Student: The target is a type IV restriction endonuclease Mrr domain-containing protein from Actinomycetes, possibly just one domain: MLANYAPEGFWSFMRTHYQADFIVVDPKNYRKQVGKPEVLQVANYLTQHGTGLFGMIMTRVGADKSAEWTCREQWILHNKMIIILNDADVQQMLTAKGVGEEPSTVVRQAIEQFRLRI

The starting design is an 85-residue minibinder: GIEVRRLPGGYVRIRIPKRDLTGRDEEEAVDLFVLAAVKYRRSRKDDPDSRIAVSQGPRRPYLTFDLPAAAARILLRLLREAARQ

This is the structural model for those sequences.
Amino acid sequence: MLANYAPEGFWSFMRTHYQADFIVVDPKNYRKQVGKPEVLQVANYLTQHGTGLFGMIMTRVGADKSAEWTCREQWILHNKMIIILNDADVQQMLTAKGVGEEPSTVVRQAIEQFRLRI
Amino acid sequence: GIEVRRLPGGYVRIRIPKRDLTGRDEEEAVDLFVLAAVKYRRSRKDDPDSRIAVSQGPRRPYLTFDLPAAAARILLRLLREAARQ
């Protein structure tokens, strides 16, 4: 699986398969789970400010069920992939960079887990 | 080279001409953008409306990053460190 996109790179793969020409990141530092409104804010920003269909919300403790359902709806109904990362994911990206590995591996894994739930 | 311009609302636009990048350098730049967002998040207390973005479309001649000034300083530092290799 990793070898299948290595020649083109992860972000090039994202452009081709998820229309990630414009990527939004929302770096939240809430002590509470993010909810539906935070997901919709990213979805609206993608619509208003770009032609891309990919965004990420960085969170401390992840998303509640309403936010998770909203991400599913955005993907199924609008082809917008909005991935929610928690502190463990964020720490893994910092650790990967520190040992010379690609932080994008964490994003790839989050996308795979998201797709398993659809 | 790297081009830097101020935008309204305390945002900064960083552009890197794609002609100056290999495909691997382009991938690394987007990785560094994600890491800059991670580091920027850690320096914040609460969430103002501070979404950050990159445009990496294949028909555009630049990688273009729009981010708050503080996040932009982090990204520039990371890009400079990567270039010293």

Where do they meet?

Tutor: The binder's first helix lies across a largely hydrophobic target surface including W11, V25, M58, M93 and L94, while its third strand pairs with the target strand at I23 and V25. All structures and binding outcomes here are computational predictions, not measurements. Each design is compared with the template, the best one so far.

Student: Consider V34->L, at a helix position touching target W11 and M93. Does it raise, lower or preserve predicted binding?

Tutor: Preserves it, so the template stays. Leucine keeps W11 and trades M93 for M56, apparently an even hydrophobic exchange.

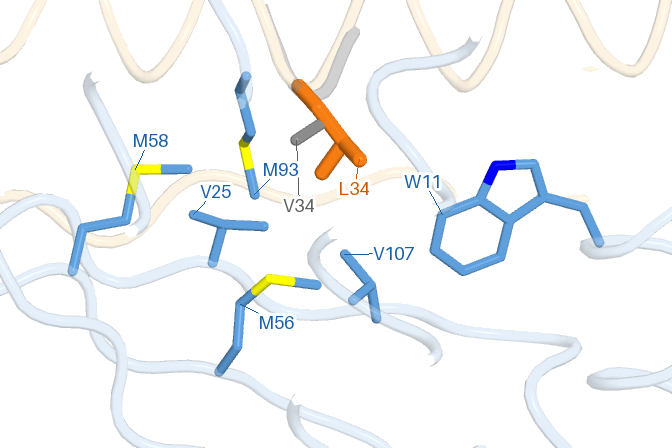
V34->L near target W11, M56 and M93, with the old side chain gray, the new one orange and target residues blue. Dashes in these pictures mark polar contacts in a single prediction; the text goes by what most predictions agree on, which may be fewer bonds.

Student: Strand residue S55 only grazes target D21 and F22. Is S55->D a good or bad idea?

Tutor: Good: predicted affinity rises, and this becomes the template. Aspartate also just brushes those residues, so the contacts don't explain the gain.

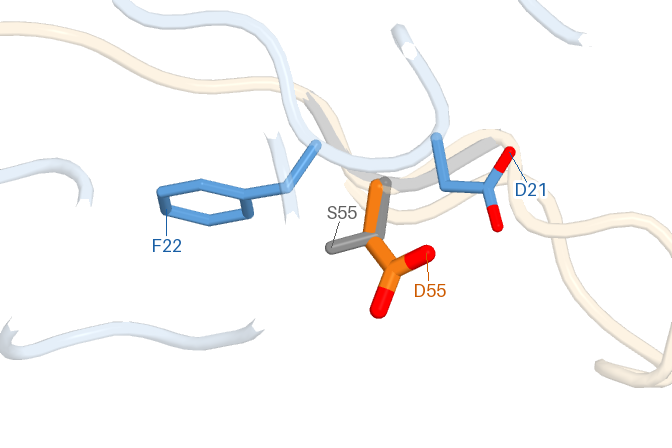
S55->D beside target D21 and F22.

Student: True or false: D55->K, reversing the charge at that lightly touching position, strengthens binding.

Tutor: False; modelled binding weakens. Lysine packs against target F22, and nearby D21 might seem an attractive partner, so the cause is unclear.

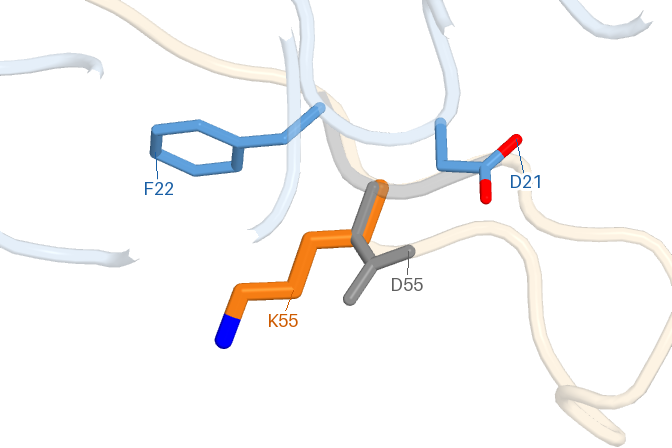
D55->K beside target D21 and F22.

Student: Helix residue L35 rests against target M93, K97 and P103. Can you tell me whether L35->D improves or worsens binding?

Tutor: The prediction worsens. Aspartate loses that packing and only skims K97. A short, charged side chain probably covers this greasy patch poorly.

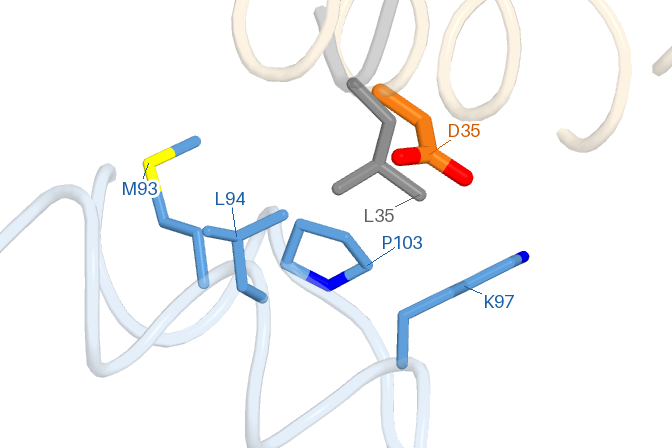
L35->D among target M93, L94, K97 and P103.

Student: Helix residue R41 touches target P27, K28, N29, M58 and V90, hydrogen-bonds to T59's backbone and forms a salt bridge with D87. What happens with R41->Q?

Tutor: Binding probably improves, and this is the new template. Glutamine gives up the salt bridge, still touches P27, K28 and M58, and hydrogen-bonds to K28's backbone. A shorter, neutral side chain may fit this loop better.

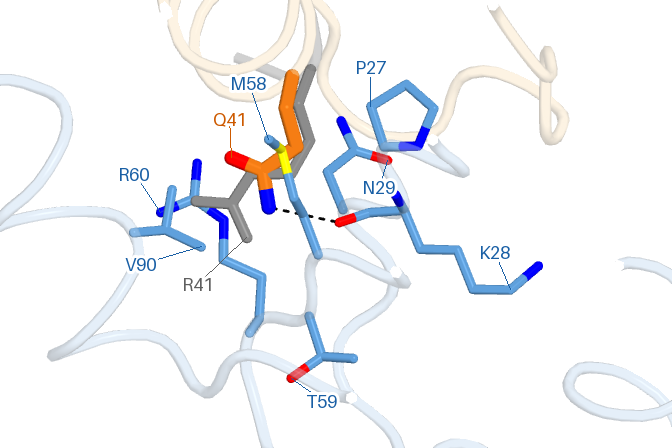
R41->Q near target P27, K28, N29 and M58.

Student: Consider V34->W, where valine now touches target W11, M93 and P103. Does predicted binding rise, fall or hold?

Tutor: It falls. Tryptophan keeps those partners and adds V25, M56, M58 and V107, but binder V54 loses touch with target I23. The bulky ring may crowd the interface.

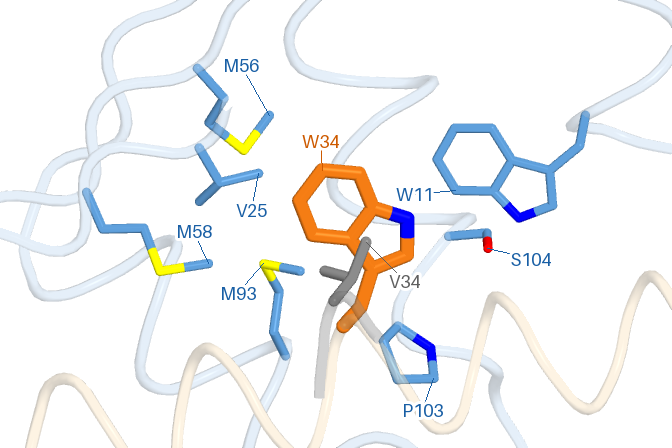
V34->W among target W11, V25, M56, M58, M93 and P103.

Student: In this template, L35 leans on target L94. L35->F: good idea or bad?

Tutor: Neither; computed binding holds steady, and leucine stays. Phenylalanine also contacts L94, suggesting that either hydrophobic shape serves.

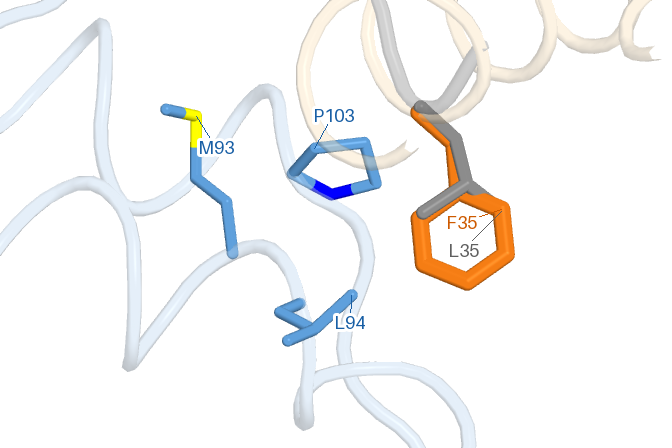
L35->F near target M93, L94 and P103.

Student: Helix residue R42 touches target R60 and V90, forms a salt bridge and hydrogen bond with D87, and hydrogen-bonds to Q91. True or false: R42->H strengthens binding.

Tutor: False; binding is predicted to weaken. Histidine sits against V90 and L94 without those polar links. Arginine's reach and charge seem worth its closeness to positively charged R60.

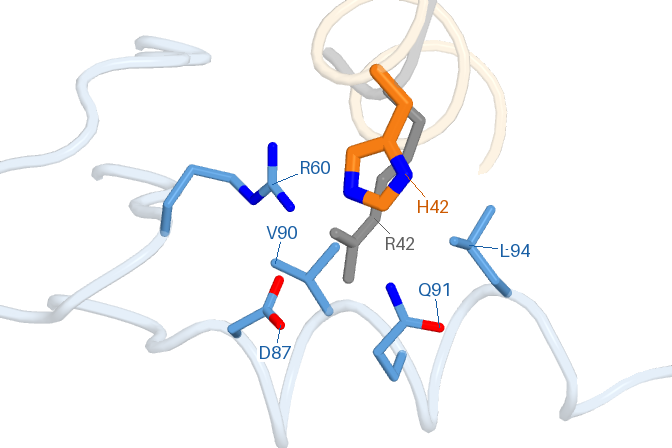
R42->H near target R60, D87, V90, Q91 and L94.

Student: Does V34->A, trimming the side chain against target W11, M93 and P103, improve or worsen binding?

Tutor: Neither; the prediction looks neutral, and valine stays. Alanine hardly reaches M58, M93 and P103, so valine's packing apparently isn't essential.

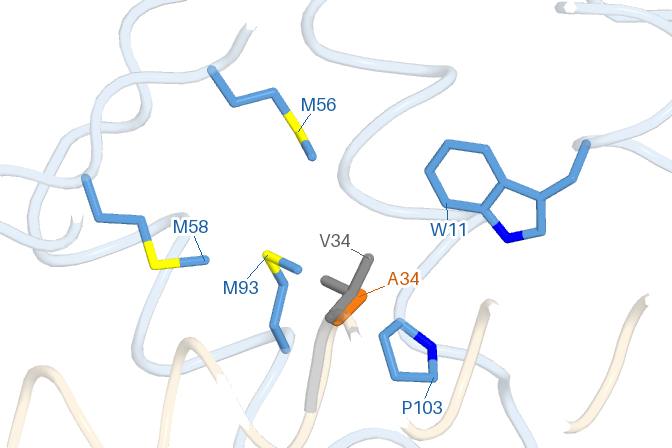
V34->A near target W11, M58, M93 and P103.

Student: Strand residue I52 packs against target V25, and their backbones hydrogen-bond. What happens with I52->L?

Tutor: Binding probably improves, making this the template. The backbone bond remains while the side chain shifts to target P27. Leucine branches farther from the backbone, which may suit that surface.

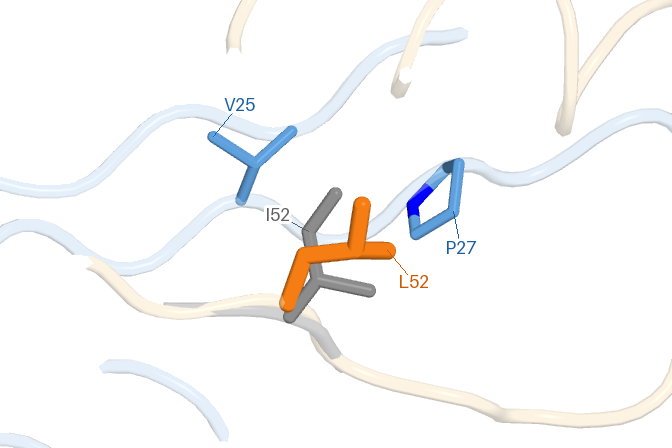
I52->L beside target V25 and P27.

Student: Consider R51->L, at a loop position lying against target V24, D26 and Y45. Does it raise, lower or preserve predicted binding?

Tutor: Preserves it, and arginine stays. Leucine touches the same residues, so packing may matter more than charge here.

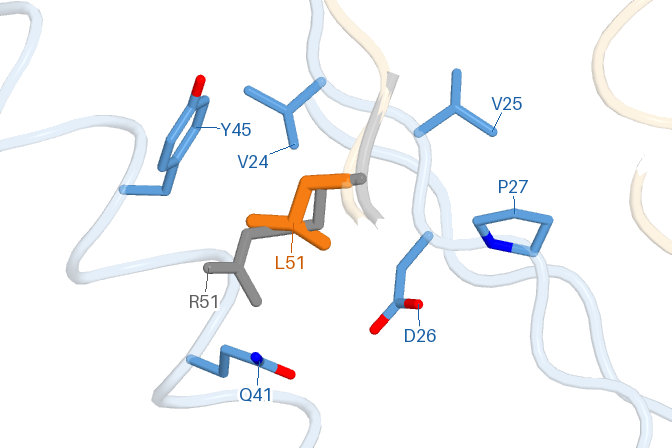
R51->L near target V24, D26 and Y45.

Student: D55 still only brushes target D21 and F22. Is D55->N a good or bad idea?

Tutor: Neither; predicted binding is steady, and aspartate stays. Asparagine makes similarly faint contact, suggesting that the earlier gain doesn't require a negative charge.

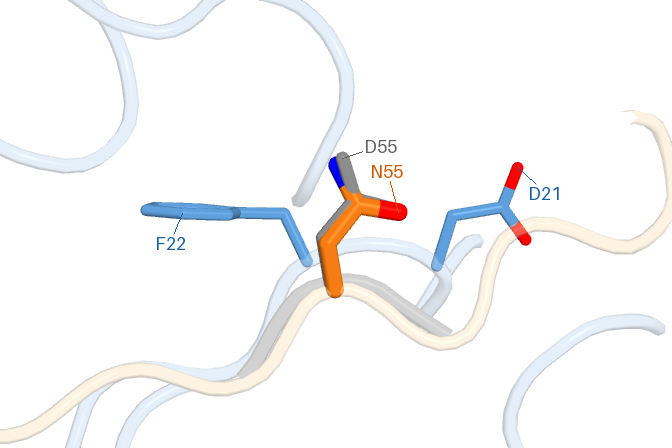
D55->N beside target D21 and F22.

Student: Loop residue Q56 touches target R15, D21 and I23, hydrogen-bonding to R15 and the backbones of W11, A20 and D21. True or false: Q56->L strengthens binding.

Tutor: False; computed binding is essentially unchanged, and glutamine stays. Leucine keeps the packing, and its backbone bonds to D21 and R15. Glutamine's side-chain hydrogen bonds seem dispensable.

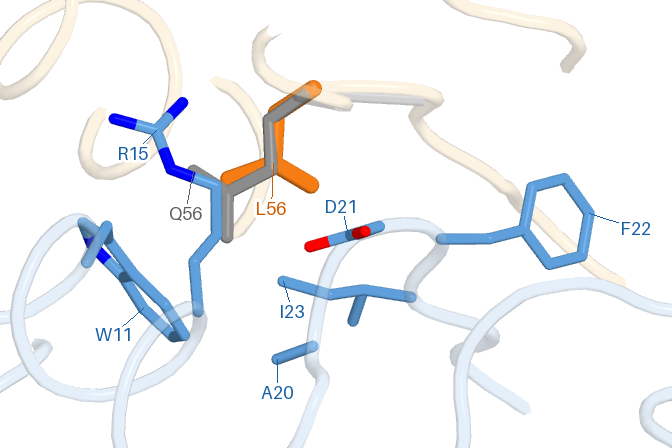
Q56->L near target W11, R15, A20, D21 and I23.

Student: L52 pairs with target V25's backbone and rests on P27. Can you tell me whether L52->E improves or worsens binding?

Tutor: The prediction worsens sharply, with no reliable bound arrangement. New contacts are therefore unknown, but burying a charge in this nonpolar spot could disrupt the strand pairing.

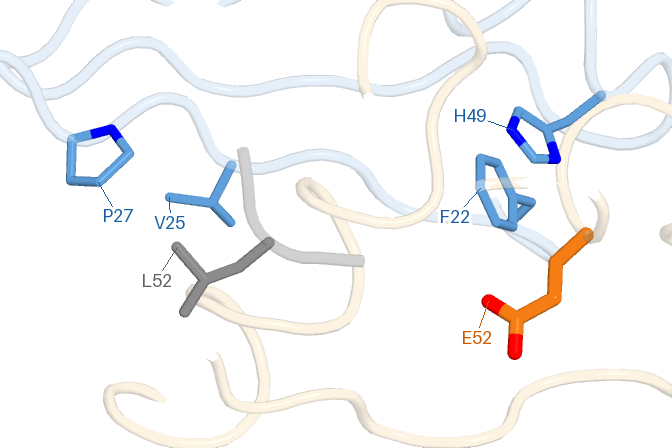
L52->E laid onto the earlier design's pose, near target F22, V25, P27 and H49.

Student: Helix residue E27 touches target G9 and W11 and hydrogen-bonds to the backbones of F10, W11 and S12. What happens with E27->Q?

Tutor: Binding probably stays level, and glutamate remains. Glutamine loses the F10 bond but keeps the rest, so a neutral hydrogen-bond acceptor appears sufficient.

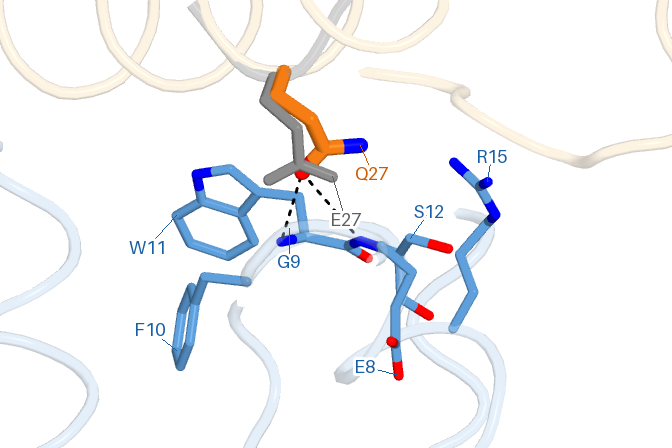
E27->Q beside target G9, F10, W11 and S12.

Student: Consider V34->P, again facing target W11, M93 and P103. Does predicted binding rise, fall or hold?

Tutor: It falls steeply, and no trustworthy complex emerges. Since alanine is tolerated, lost packing is an unlikely cause. Proline lacks a backbone NH and probably distorts the helix.

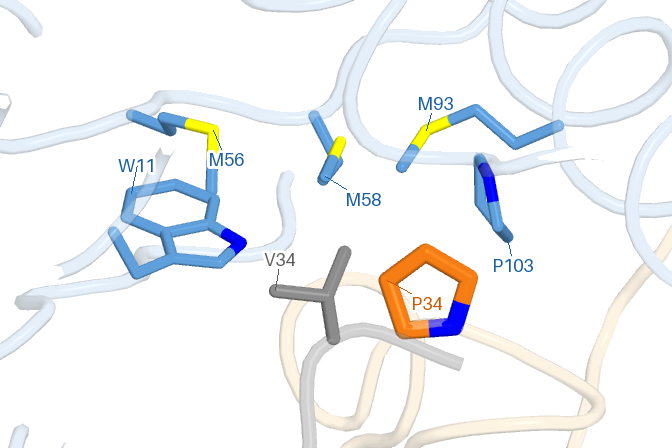
V34->P near target W11, M93 and P103.

Student: Loop residue R44 hydrogen-bonds to target P27's backbone, and its own backbone bonds to target N29. R44->Q: good idea or bad?

Tutor: Neither; modelled binding holds, and arginine stays. The P27 bond goes, the N29 bond survives, and binder D47 gains a salt bridge with target K28, perhaps compensating.

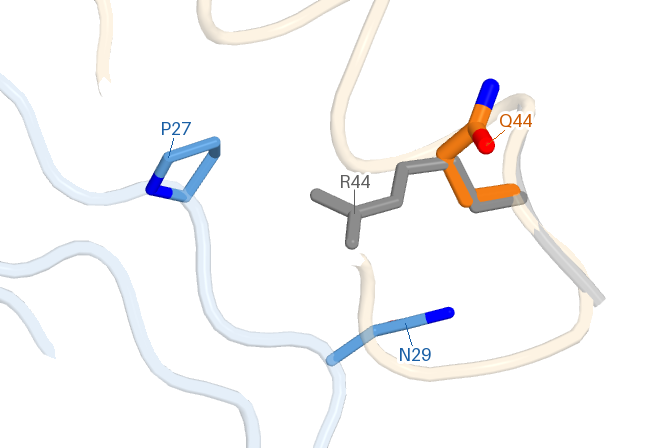
R44->Q beside target P27 and N29.

Student: Which design is best overall?

Tutor: The one carrying R41->Q + I52->L + S55->D, with a confidently modelled interface and far better predicted binding than the start: GIEVRRLPGGYVRIRIPKRDLTGRDEEEAVDLFVLAAVKYQRSRKDDPDSRLAVDQGPRRPYLTFDLPAAAARILLRLLREAARQ

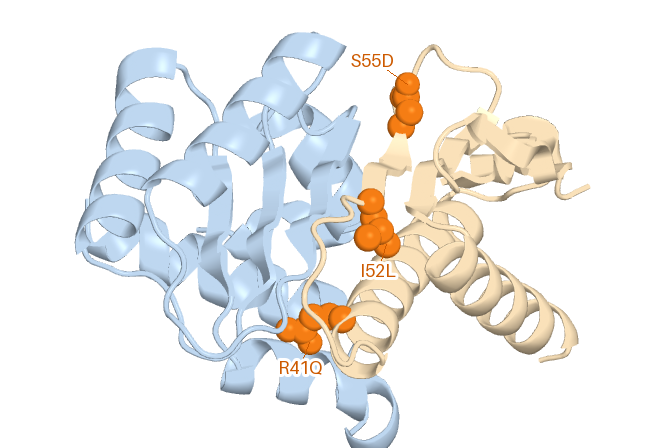
The final complex, with the target pale blue, the binder pale orange and side chains that differ from the start as orange spheres.

Student: So what does this target want from a binder?

Tutor: The predictions favor an intact helix over its hydrophobic surface, plus a strand whose positions 52 and 54 pair with target V25 and I23. Binder position 52 does best with leucine against target P27, and 35 takes leucine or phenylalanine near target L94. Position 34 accepts alanine, valine or leucine.

Among the binder's polar positions, the predictions favor glutamine at 41 for target K28's backbone, arginine at 42 for target D87 and Q91, and aspartate or asparagine at 55. Positions 27, 44, 51 and 56 each tolerate the one swap tried.

They argue most strongly against glutamate at 52 and proline at 34, and also against tryptophan at 34, aspartate at 35, histidine at 42 and lysine at 55.